# An antibody Fv against the bacterial UPF0225 protein G0Q06_03240

Target sequence: MTDGIKLCACASGLAYADCCRSYHLGVSKAPTALALMRSRYCAYVIGEIDYLVQTTLPAARKADLRDSYKSTYDSINWIGLEVVTTWLGGENDKIGKVEFRAFYIQDGQRSTHHEVSRFRRSKGLWFYVDGQVEDSRQ

Starting Fv: VH: QVQLVQSGAEVKKPGASVKVSCKASGYTSTLSDVHWVRQAPGQGLEWMGWIFLYFGDTNYAQKVQGRVTMTADTSTSTAYMDLRSLRSDDTAVYYCARESEKEPYYVWGQGTTVTVSS VL: DIVMTQTPLSLSVTPGQPASISCKSSQSLGDDDDNIFLYWYLQKPGQPPQLLIYEASNRASGVPDRFSGSGSGTDFTLKISRVEAEDVGIYYCMQDLQEPLTFGQGTKVEIK

The predicted pose of the binder on its target:
Amino acid sequence: MTDGIKLCACASGLAYADCCRSYHLGVSKAPTALALMRSRYCAYVIGEIDYLVQTTLPAARKADLRDSYKSTYDSINWIGLEVVTTWLGGENDKIGKVEFRAFYIQDGQRSTHHEVSRFRRSKGLWFYVDGQVEDSRQ
Amino acid sequence: QVQLVQSGAEVKKPGASVKVSCKASGYTSTLSDVHWVRQAPGQGLEWMGWIFLYFGDTNYAQKVQGRVTMTADTSTSTAYMDLRSLRSDDTAVYYCARESEKEPYYVWGQGTTVTVSS
Amino acid sequence: DIVMTQTPLSLSVTPGQPASISCKSSQSLGDDDDNIFLYWYLQKPGQPPQLLIYEASNRASGVPDRFSGSGSGTDFTLKISRVEAEDVGIYYCMQDLQEPLTFGQGTKVEIK
């Protein structure tokens, strides 16, 4: 990050330095599923691949997880995030779900990634498990 | 309390179709999967697939791919499993199982017996 | 597919005595004490599967404390400290880490 004031990609309205940076550096931990989802979106935007791996529930990690996140970062230009609905995922919950739309450009074309992500809390920390993506089944 | 209530027993001939319903009460959102699991007489449990209620997306087990359709009517809180081209080895009790809203486990329906006989 | 292997397939237990059922998965279902994708069910005749244990070791609401689950990784155990007449049925382990959801073959527990 540069010293210019740069708004966090997660659309919190805060500067990155005052928002997701502390989560990416490991200085603080996302207290809710929503906070985790926003910080992971930001990690996709700026290429914090280690953060994406570390915040995926250990049992749910596939062998190629790091390479998969890297490939997404290399091929997709994320241009916006809209949080639609949340369900549980609070500081004292065990499970949580977040519905979001992430807007991107790939090969010069605008598209929308629409997902309901599932989160679990393990030992006081929130982790991403998996997600249901609209138009991923038929 | 959350509850899943399934439709009643069915007797069918080979080649027919059956549609089993699974009505939920006590749920406050549609952000959940409904799974279908069957059990032939004297046998273990066999997963058939799921439907994600919010998007309507489905994923079917290989063994029934092409013969099953899972749907839902969110206005009546009811999921459906339609199995076509029935064979005698489709005789089973069919269960729906839906993600709990608050805990990492499933709520099960009471089961629907489907008998396929010529 | 994740293969779930139960042993033994049948148990005959004197009332009041302990019983133990093993479930082995073909790949890890989780290595922590929580967020392990393993379940134990009891199925009594004519009834749906009844949840006993989730996340390998958590008793579901209303399940007596004579039931306990343990294990992580690929090796899991259900124990009944004192078998009672109402515990008769077929016990299944299940995983939901990956699709298809898979079950063990079942362990039939009888009193005798």
């Amino acid at each position: 990050m540069t010293d210019g004031i740069k708004l966090c990609a997660c659309a919190s309205g805060l500067a990155y330095a005052d928002c997701c940076r502390s989560y990416h550096l490991g200085v603080s931990k996302a207290p809710t599923a929503l906070a985790l989802m926003r910080s992971r979106y930001c990690a996709y935007v700026i290429g914090e691949i280690d953060y994406l791996v570390q915040t995926t529930l250990p049992a749910a990690r596939k062998a190629d997880l790091r390479d998969s996140y890297k490939s997404t970062y290399d091929s997709i230009n994320w241009i916006g995030l809209e949080v639609v609905t949340t369900w549980l995922g609070g500081e004292n919950d065990k499970i949580g779900k977040v519905e979001f739309r992430a807007f991107y450009i790939q090969d010069g074309q605008r598209s929308t990634h629409h997902e309901v992500s599932r989160f679990r809390r393990s030992k006081g920390l929130w982790f991403y498990v998996d997600g249901q993506v609209e138009d991923s089944r038929q | 309390q959350v509850q899943l209530v399934q439709s009643g027993a069915e007797v069918k001939k080979p080649g027919a179709s059956v549609k089993v319903s699974c009505k939920a009460s006590g749920y406050t959102s549609t952000l959940s999967d409904v799974h279908w699991v069957r059990q032939a007489p004297g046998q273990g449990l066999e997963w058939m697939g799921w439907i994600f209620l919010y998007f309507g997306d489905t994923n079917y087990a290989q063994k029934v791919q092409g013969r099953v359709t899972m749907t839902a009517d969110t206005s009546t809180s009811t999921a459906y499993m339609d199995l076509r081209s029935l064979r005698s080895d489709d005789t089973a009790v069919y269960y729906c199982a839906r993600e709990s809203e608050k805990e990492p486990y499933y709520v099960w329906g009471q089961g629907t017996t489907v008998t396929v006989s010529s | 597919d994740i293969v779930m292997t139960q042993t033994p397939l049948s148990l005959s237990v004197t009332p009041g005595q302990p019983a133990s059922i093993s479930c082995k998965s073909s790949q890890s279902l989780g290595d922590d004490d929580d967020n392990i994708f393993l379940y134990w069910y009891l199925q009594k005749p004519g009834q749906p599967p009844q949840l006993l244990i989730y996340e390998a070791s958590n008793r579901a609401s209303g399940v007596p404390d004579r039931f306990s689950g343990s294990g992580s990784g690929t090796d899991f155990t259900l124990k009944i400290s004192r078998v009672e007449a109402e515990d008769v049925g077929i016990y299944y382990c299940m995983q939901d880490l990956q699709e298809p959801l898979t079950f063990g073959q079942g362990t039939k527990v009888e009193i005798k």

In the starting complex, VH lay across target strands bearing W87, K97, E99, V116 and Q132, while VL reached target L57, A59, K94 and R120 to S122. Binder residues carry the prefix VH or VL, and all others belong to the target. Numbering is sequential along each chain.

All structures were modeled, and all binding outcomes were predicted from them rather than measured. Each candidate was made from the template, meaning the best design up to that point.

## Aromatic contacts in CDR-L1 and CDR-H2

For the candidate with VH E103K and VL F37G, the predicted strength of binding shrank sharply. VL F37 had rested against target L57, A59 and R120, whereas VH E103 had only grazed I95. The new complex could not be modeled reliably. Losing the ring was a plausible cause, although the charge reversal may have contributed. Neither mutation was kept.

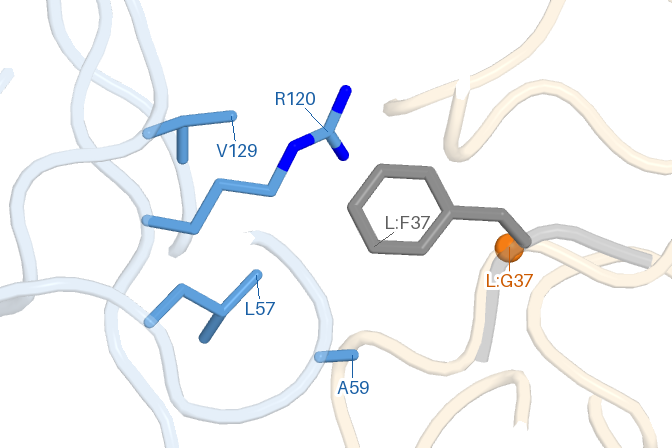
VL F37G, with the old side chain in gray, the new residue in orange, and target L57, A59, R120 and V129 in blue. Here and below, any dashes link polar atoms that lie close in one sampled model; the description keeps to bonds found in a majority of the models.

The interaction made by the VH F55Y and VL N35D candidate lost much of the template's predicted strength. VH F55 had covered target H114 to V116 and Q132 to E134, while VL N35 had touched L57 and R120 and hydrogen-bonded to the R121 backbone. With no dependable model of the new complex, the added hydroxyl and the added charge both remained suspects. The template stood.

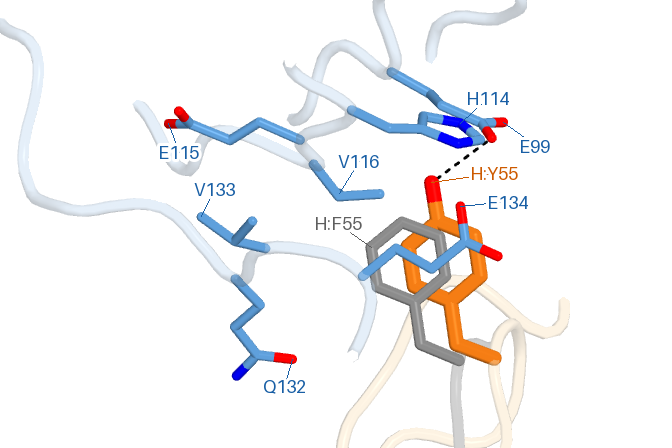
VH F55Y beside target E99, H114 to V116 and Q132 to E134.

## The acidic stretch and CDR-L3

Following VH S32H and VH D57T, the target was predicted to be bound better than by the template. VH S32 had scarcely reached target K97, but histidine hydrogen-bonded to it and leaned on W87. VH T57 stayed peripheral, like the aspartate, but brought no negative charge near target E134 and D135. Either change could have helped, and both entered the template.

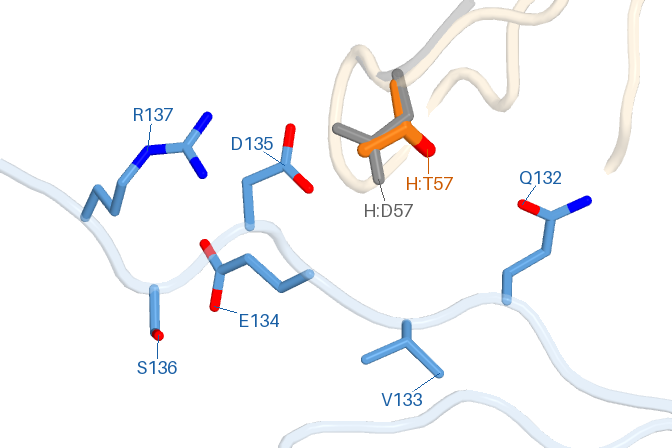
VH D57T beside target Q132 to R137.

Against the target, VL E99R made for a better predicted binder. The glutamate had had no stable partner, whereas arginine formed a salt bridge with target D130 and lay against Q132, apparently outweighing its closeness to the positive R118. The backbones of VL D96 and VL L97 also gained hydrogen bonds to R118, although CDR-L1 gave up some contacts. This candidate became the template.

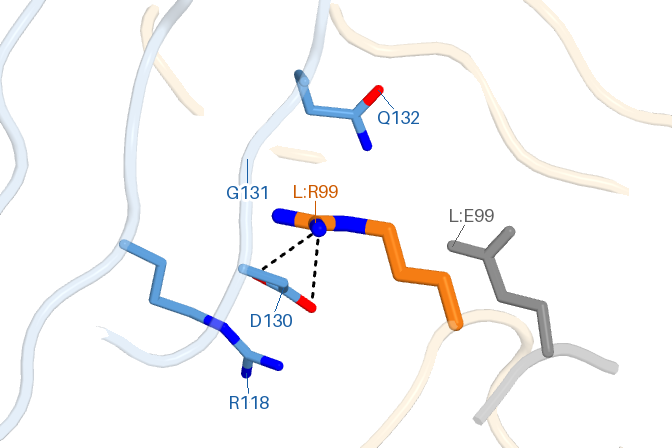
VL E99R near target R118, D130 and Q132, with the old binder laid onto the new pose.

VH K102T with VL L97R was predicted to be detrimental to binding. VL L97 had sat against the helical target residues A59 and A60. Arginine hydrogen-bonded to the backbone of A59 and R61, but the A60 contact and the CDR-L3 backbone bonds to R118 disappeared. VH position 102 stayed marginal, which suggested that the VL mutation mattered more. Both were dropped.

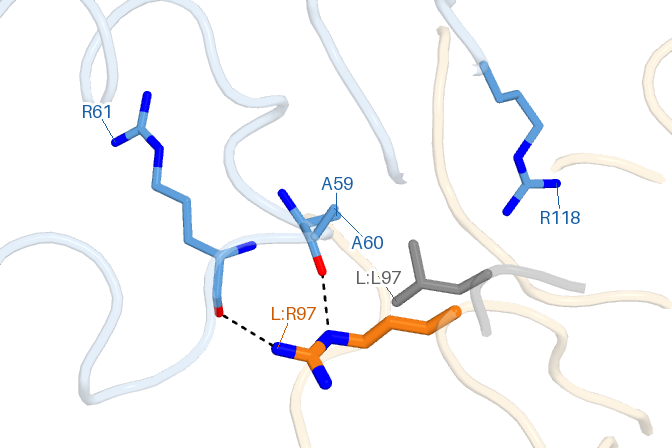
VL L97R beside target A59, A60, R61 and R118.

## CDR-L1 and the VH loops over the strands

In a word, the prediction for VH F52Y with VL N35R was worse, and by a wide margin. Tyrosine retained the contacts with target V116 and Q132, and arginine added contacts with K94 and S122. Elsewhere, VH D33 lost its hydrogen bond to Q132, and K94 traded its salt bridge with VL E55 for one with VH E103. Arginine may have suited this basic patch poorly, but the contacts did not clearly explain so large a loss. The template was retained.

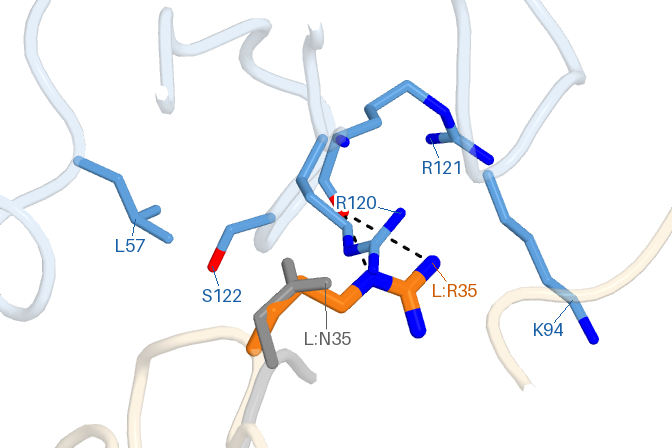
VL N35R among target L57, K94 and R120 to S122.

For the VH T57N and VH K102I candidate, the computed strength of binding persisted. Asparagine hydrogen-bonded to target Q132 and the V133 backbone, where threonine had made only glancing contact. Isoleucine, like lysine, merely brushed W87, L88 and I95. The new hydrogen bonds may have done little more than replace bonds to water. Neither mutation was adopted.

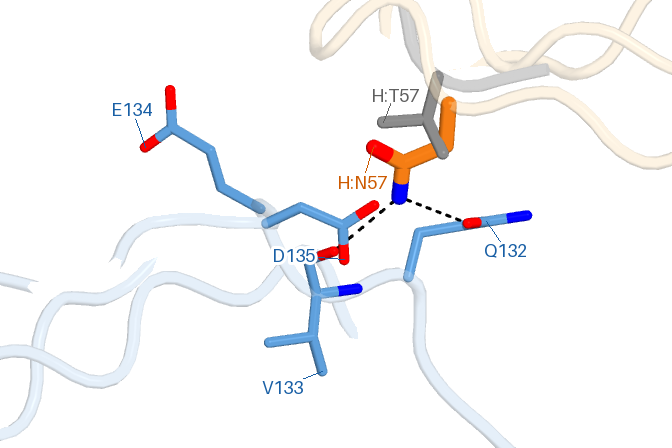
VH T57N beside target Q132 to D135.

The interaction made by the VH D33Y and VH Y54K candidate gained predicted strength over the template. VH Y33 preserved the hydrogen bond to target Q132 and also packed against that residue. VH K54 replaced a neutral hydrogen bond to target E99 with a salt bridge. Fuller packing and complementary charge were both plausible causes and could not be separated. Both mutations were carried forward.

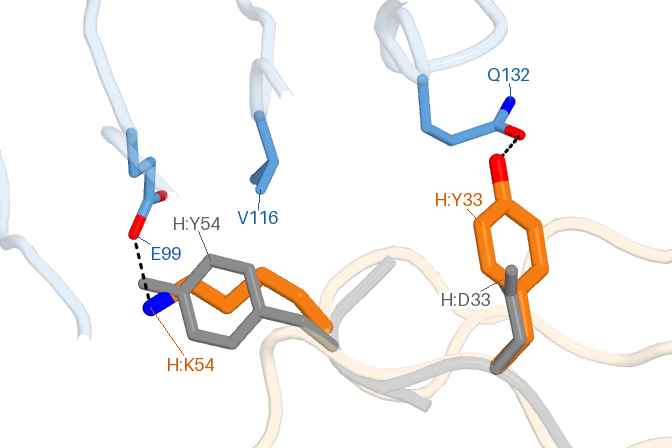
VH Y54K and VH D33Y with target E99, V116 and Q132.

Following VL D34T, the target was expected to be bound about as well as by the template. Aspartate had touched target S122 and formed hydrogen bonds with K94 and K123, whereas threonine only skimmed R121 to K123. Those bonds seemingly contributed little net benefit. The template kept its aspartate.

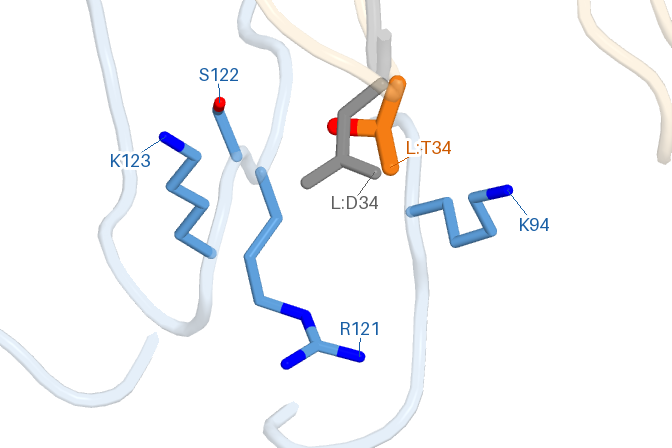
VL D34T near target K94 and R121 to K123.

VH L31Q with VL F37S made for a far worse predicted binder. Glutamine kept the backbone bond to target K97 and the V116 contact, but lost leucine's packing against T85 and E99. Serine lost L57 and hardly reached R120, and nearby VL N35 released the R121 backbone. Both mutations removed nonpolar surface, so either could have been responsible, and both were discarded.

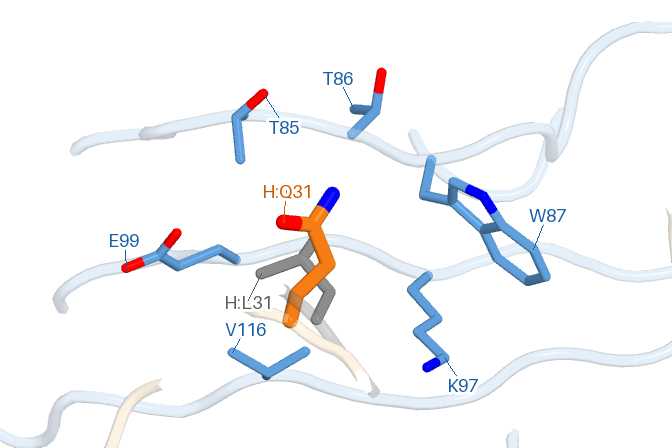
VH L31Q beside target T85, W87, K97, E99 and V116.

## The rim of the interface

Relative to the template, VH T57W was predicted to be detrimental. Tryptophan settled onto target Q132, V133 and E134, far more contact than threonine had made, but VH F55 lost its hold on E115, Q132 and V133. The large ring appeared to compete with its neighbor for the same surface. Threonine stayed.

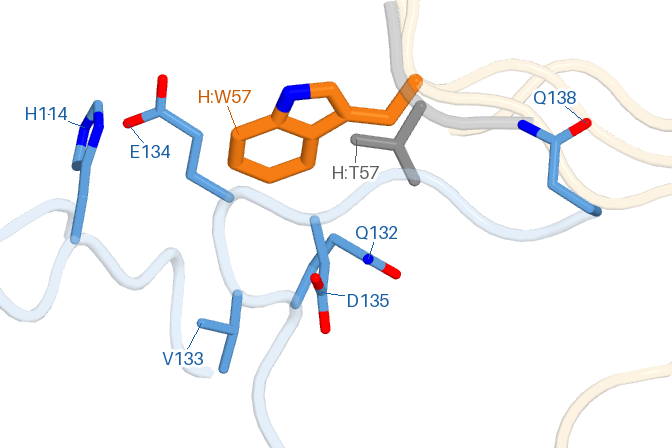
VH T57W near target H114, Q132 to D135 and Q138.

The prediction for VH S29G with VH G56Q was, in a word, neutral. Glycine lost serine's faint contact with target W87, and VH position 56 had no lasting partner before or after. W87 exchanged a hydrogen bond with VH E101 for one with VH Y27, perhaps an even trade. The template was unchanged.

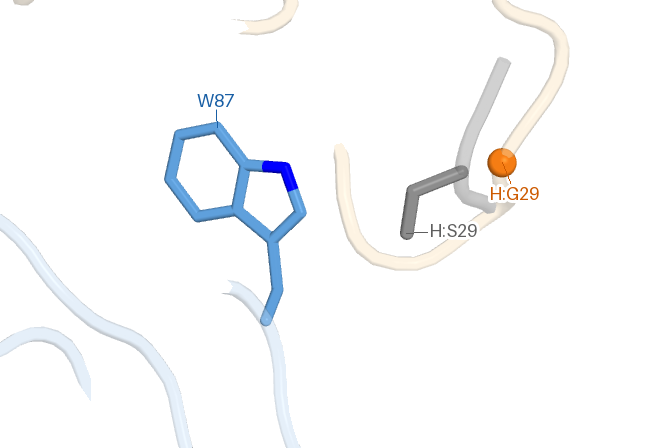
VH S29G beside target W87.

For the VL D34I candidate, the modeled strength of binding held steady. Isoleucine kept the contact with target S122 but lost the hydrogen bonds to K94 and K123. As with threonine, this suggested a tolerant position. The mutation was not taken up.

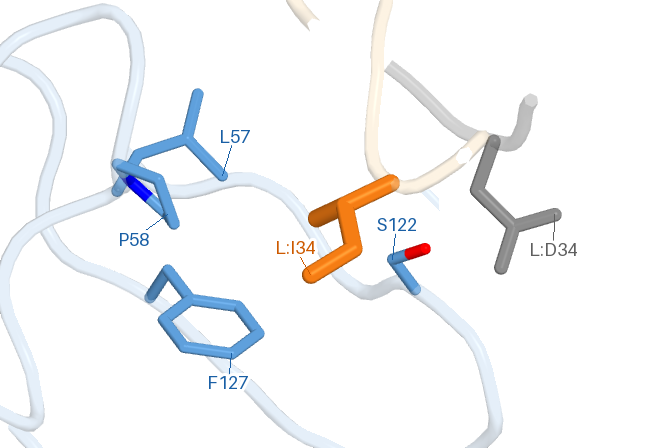
VL D34I near target L57, P58, S122 and F127, with the old binder laid onto the new pose.

The interaction made by the VH H32Y and VH T57H candidate lost predicted strength against the template. VH Y32 gave up histidine's contact with target W87 and its hydrogen bond to K97, and VH E101 lost its bond to W87. VH H57 gained a hydrogen bond to Q132 and contact with E134. The losses around W87 offered the simpler explanation, though added bulk at VH position 57 could also have hurt. Neither was kept.

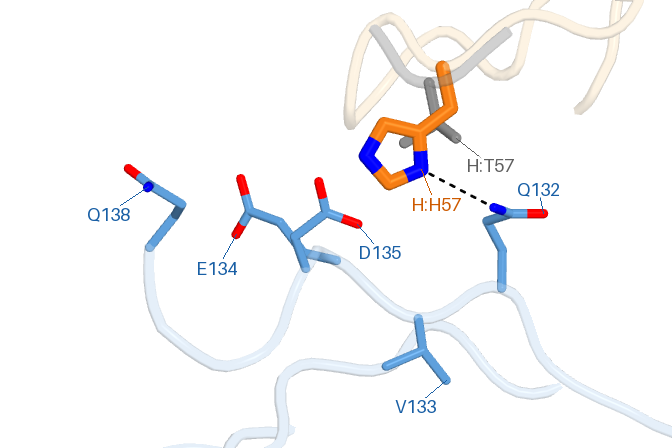
VH T57H beside target Q132 to D135 and Q138.

## Nonpolar contacts around V116 and A59

Following VH F52L and VH F55Y, the target was predicted to be bound worse than by the template. Both phenylalanines had pressed against target V116 and Q132, and neither replacement did. Leucine met E134 instead, while tyrosine hydrogen-bonded to target E99 and retained H114 and E134. VH Y33 also lost its bond to Q132. New polar contacts apparently failed to repay the lost packing, and the template stood.

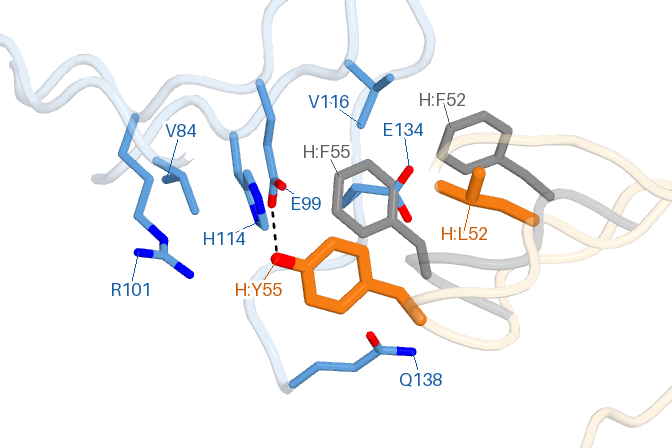
VH F55Y and VH F52L with target E99, H114, V116 and E134.

VH L31W with VL L97H made for a worse predicted binder. Tryptophan retained target T85, V116 and the backbone bond to K97, and hydrogen-bonded to target E99. Histidine lost A60, and its backbone bonded to R120 instead of R118. The Fv shifted, loosening CDR-L1 packing at R120 and S122, perhaps because one or both rings fitted poorly where leucine had sat. Both mutations were set aside.

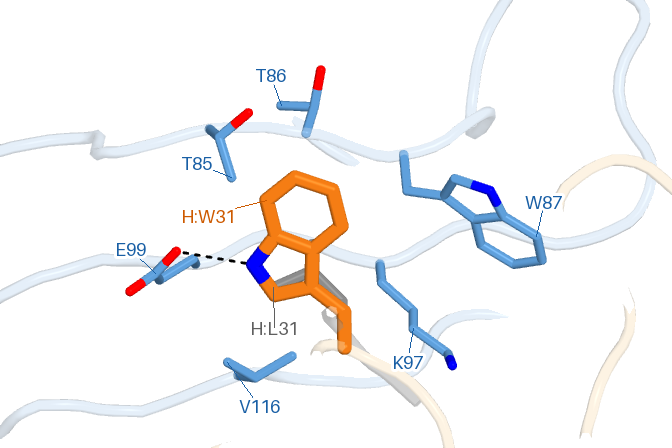
VH L31W beside target T85, W87, K97, E99 and V116.

## The interface as a whole

The best design combined VH S32H, VH D33Y, VH Y54K, VH D57T and VL E99R. Its interface was modeled with confidence, and it was predicted to bind far better than the starting Fv.

Its sequence: VH: QVQLVQSGAEVKKPGASVKVSCKASGYTSTLHYVHWVRQAPGQGLEWMGWIFLKFGTTNYAQKVQGRVTMTADTSTSTAYMDLRSLRSDDTAVYYCARESEKEPYYVWGQGTTVTVSS VL: DIVMTQTPLSLSVTPGQPASISCKSSQSLGDDDDNIFLYWYLQKPGQPPQLLIYEASNRASGVPDRFSGSGSGTDFTLKISRVEAEDVGIYYCMQDLQRPLTFGQGTKVEIK

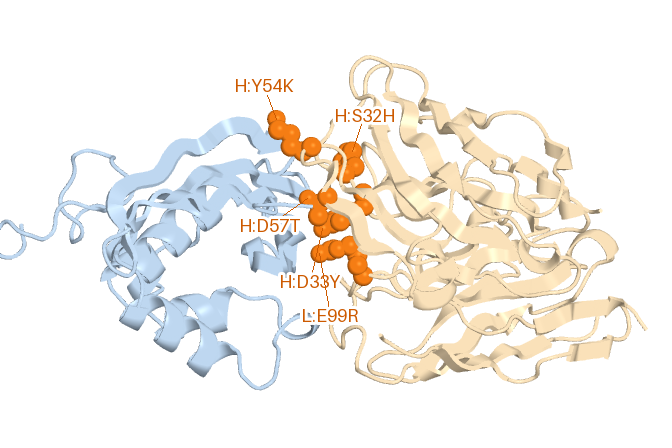
The whole final complex, with the target in pale blue, the binder in pale orange and side chains that differ from the start as orange spheres.

The predictions favored a binder built on nonpolar packing: VH F52 and VH F55 over target V116 and Q132, VH L31 against T85 and V116, VL F37 against L57 and R120, and VL L97 against A59 and A60. These positions were varied only alongside other mutations, so their individual importance remained an inference.

Around that packing, the predictions favored positive side chains facing target acids. Arginine at VL 99, opposite D130, was the clearest case because it was tested alone. Lysine at VH 54 for target E99, tyrosine at VH 33 for Q132, histidine at VH 32 for W87 and K97, and a small neutral residue at VH 57 each arrived as part of a pair. VL 34 tolerated quite different side chains.

The changes to avoid, according to the models, were a bulky ring at VH 57, a small residue at VL 37, a charge at VL 35, and replacement of the leucines or phenylalanines named above. Extra hydrogen bonds did not by themselves signal better predicted binding, especially where existing packing was lost.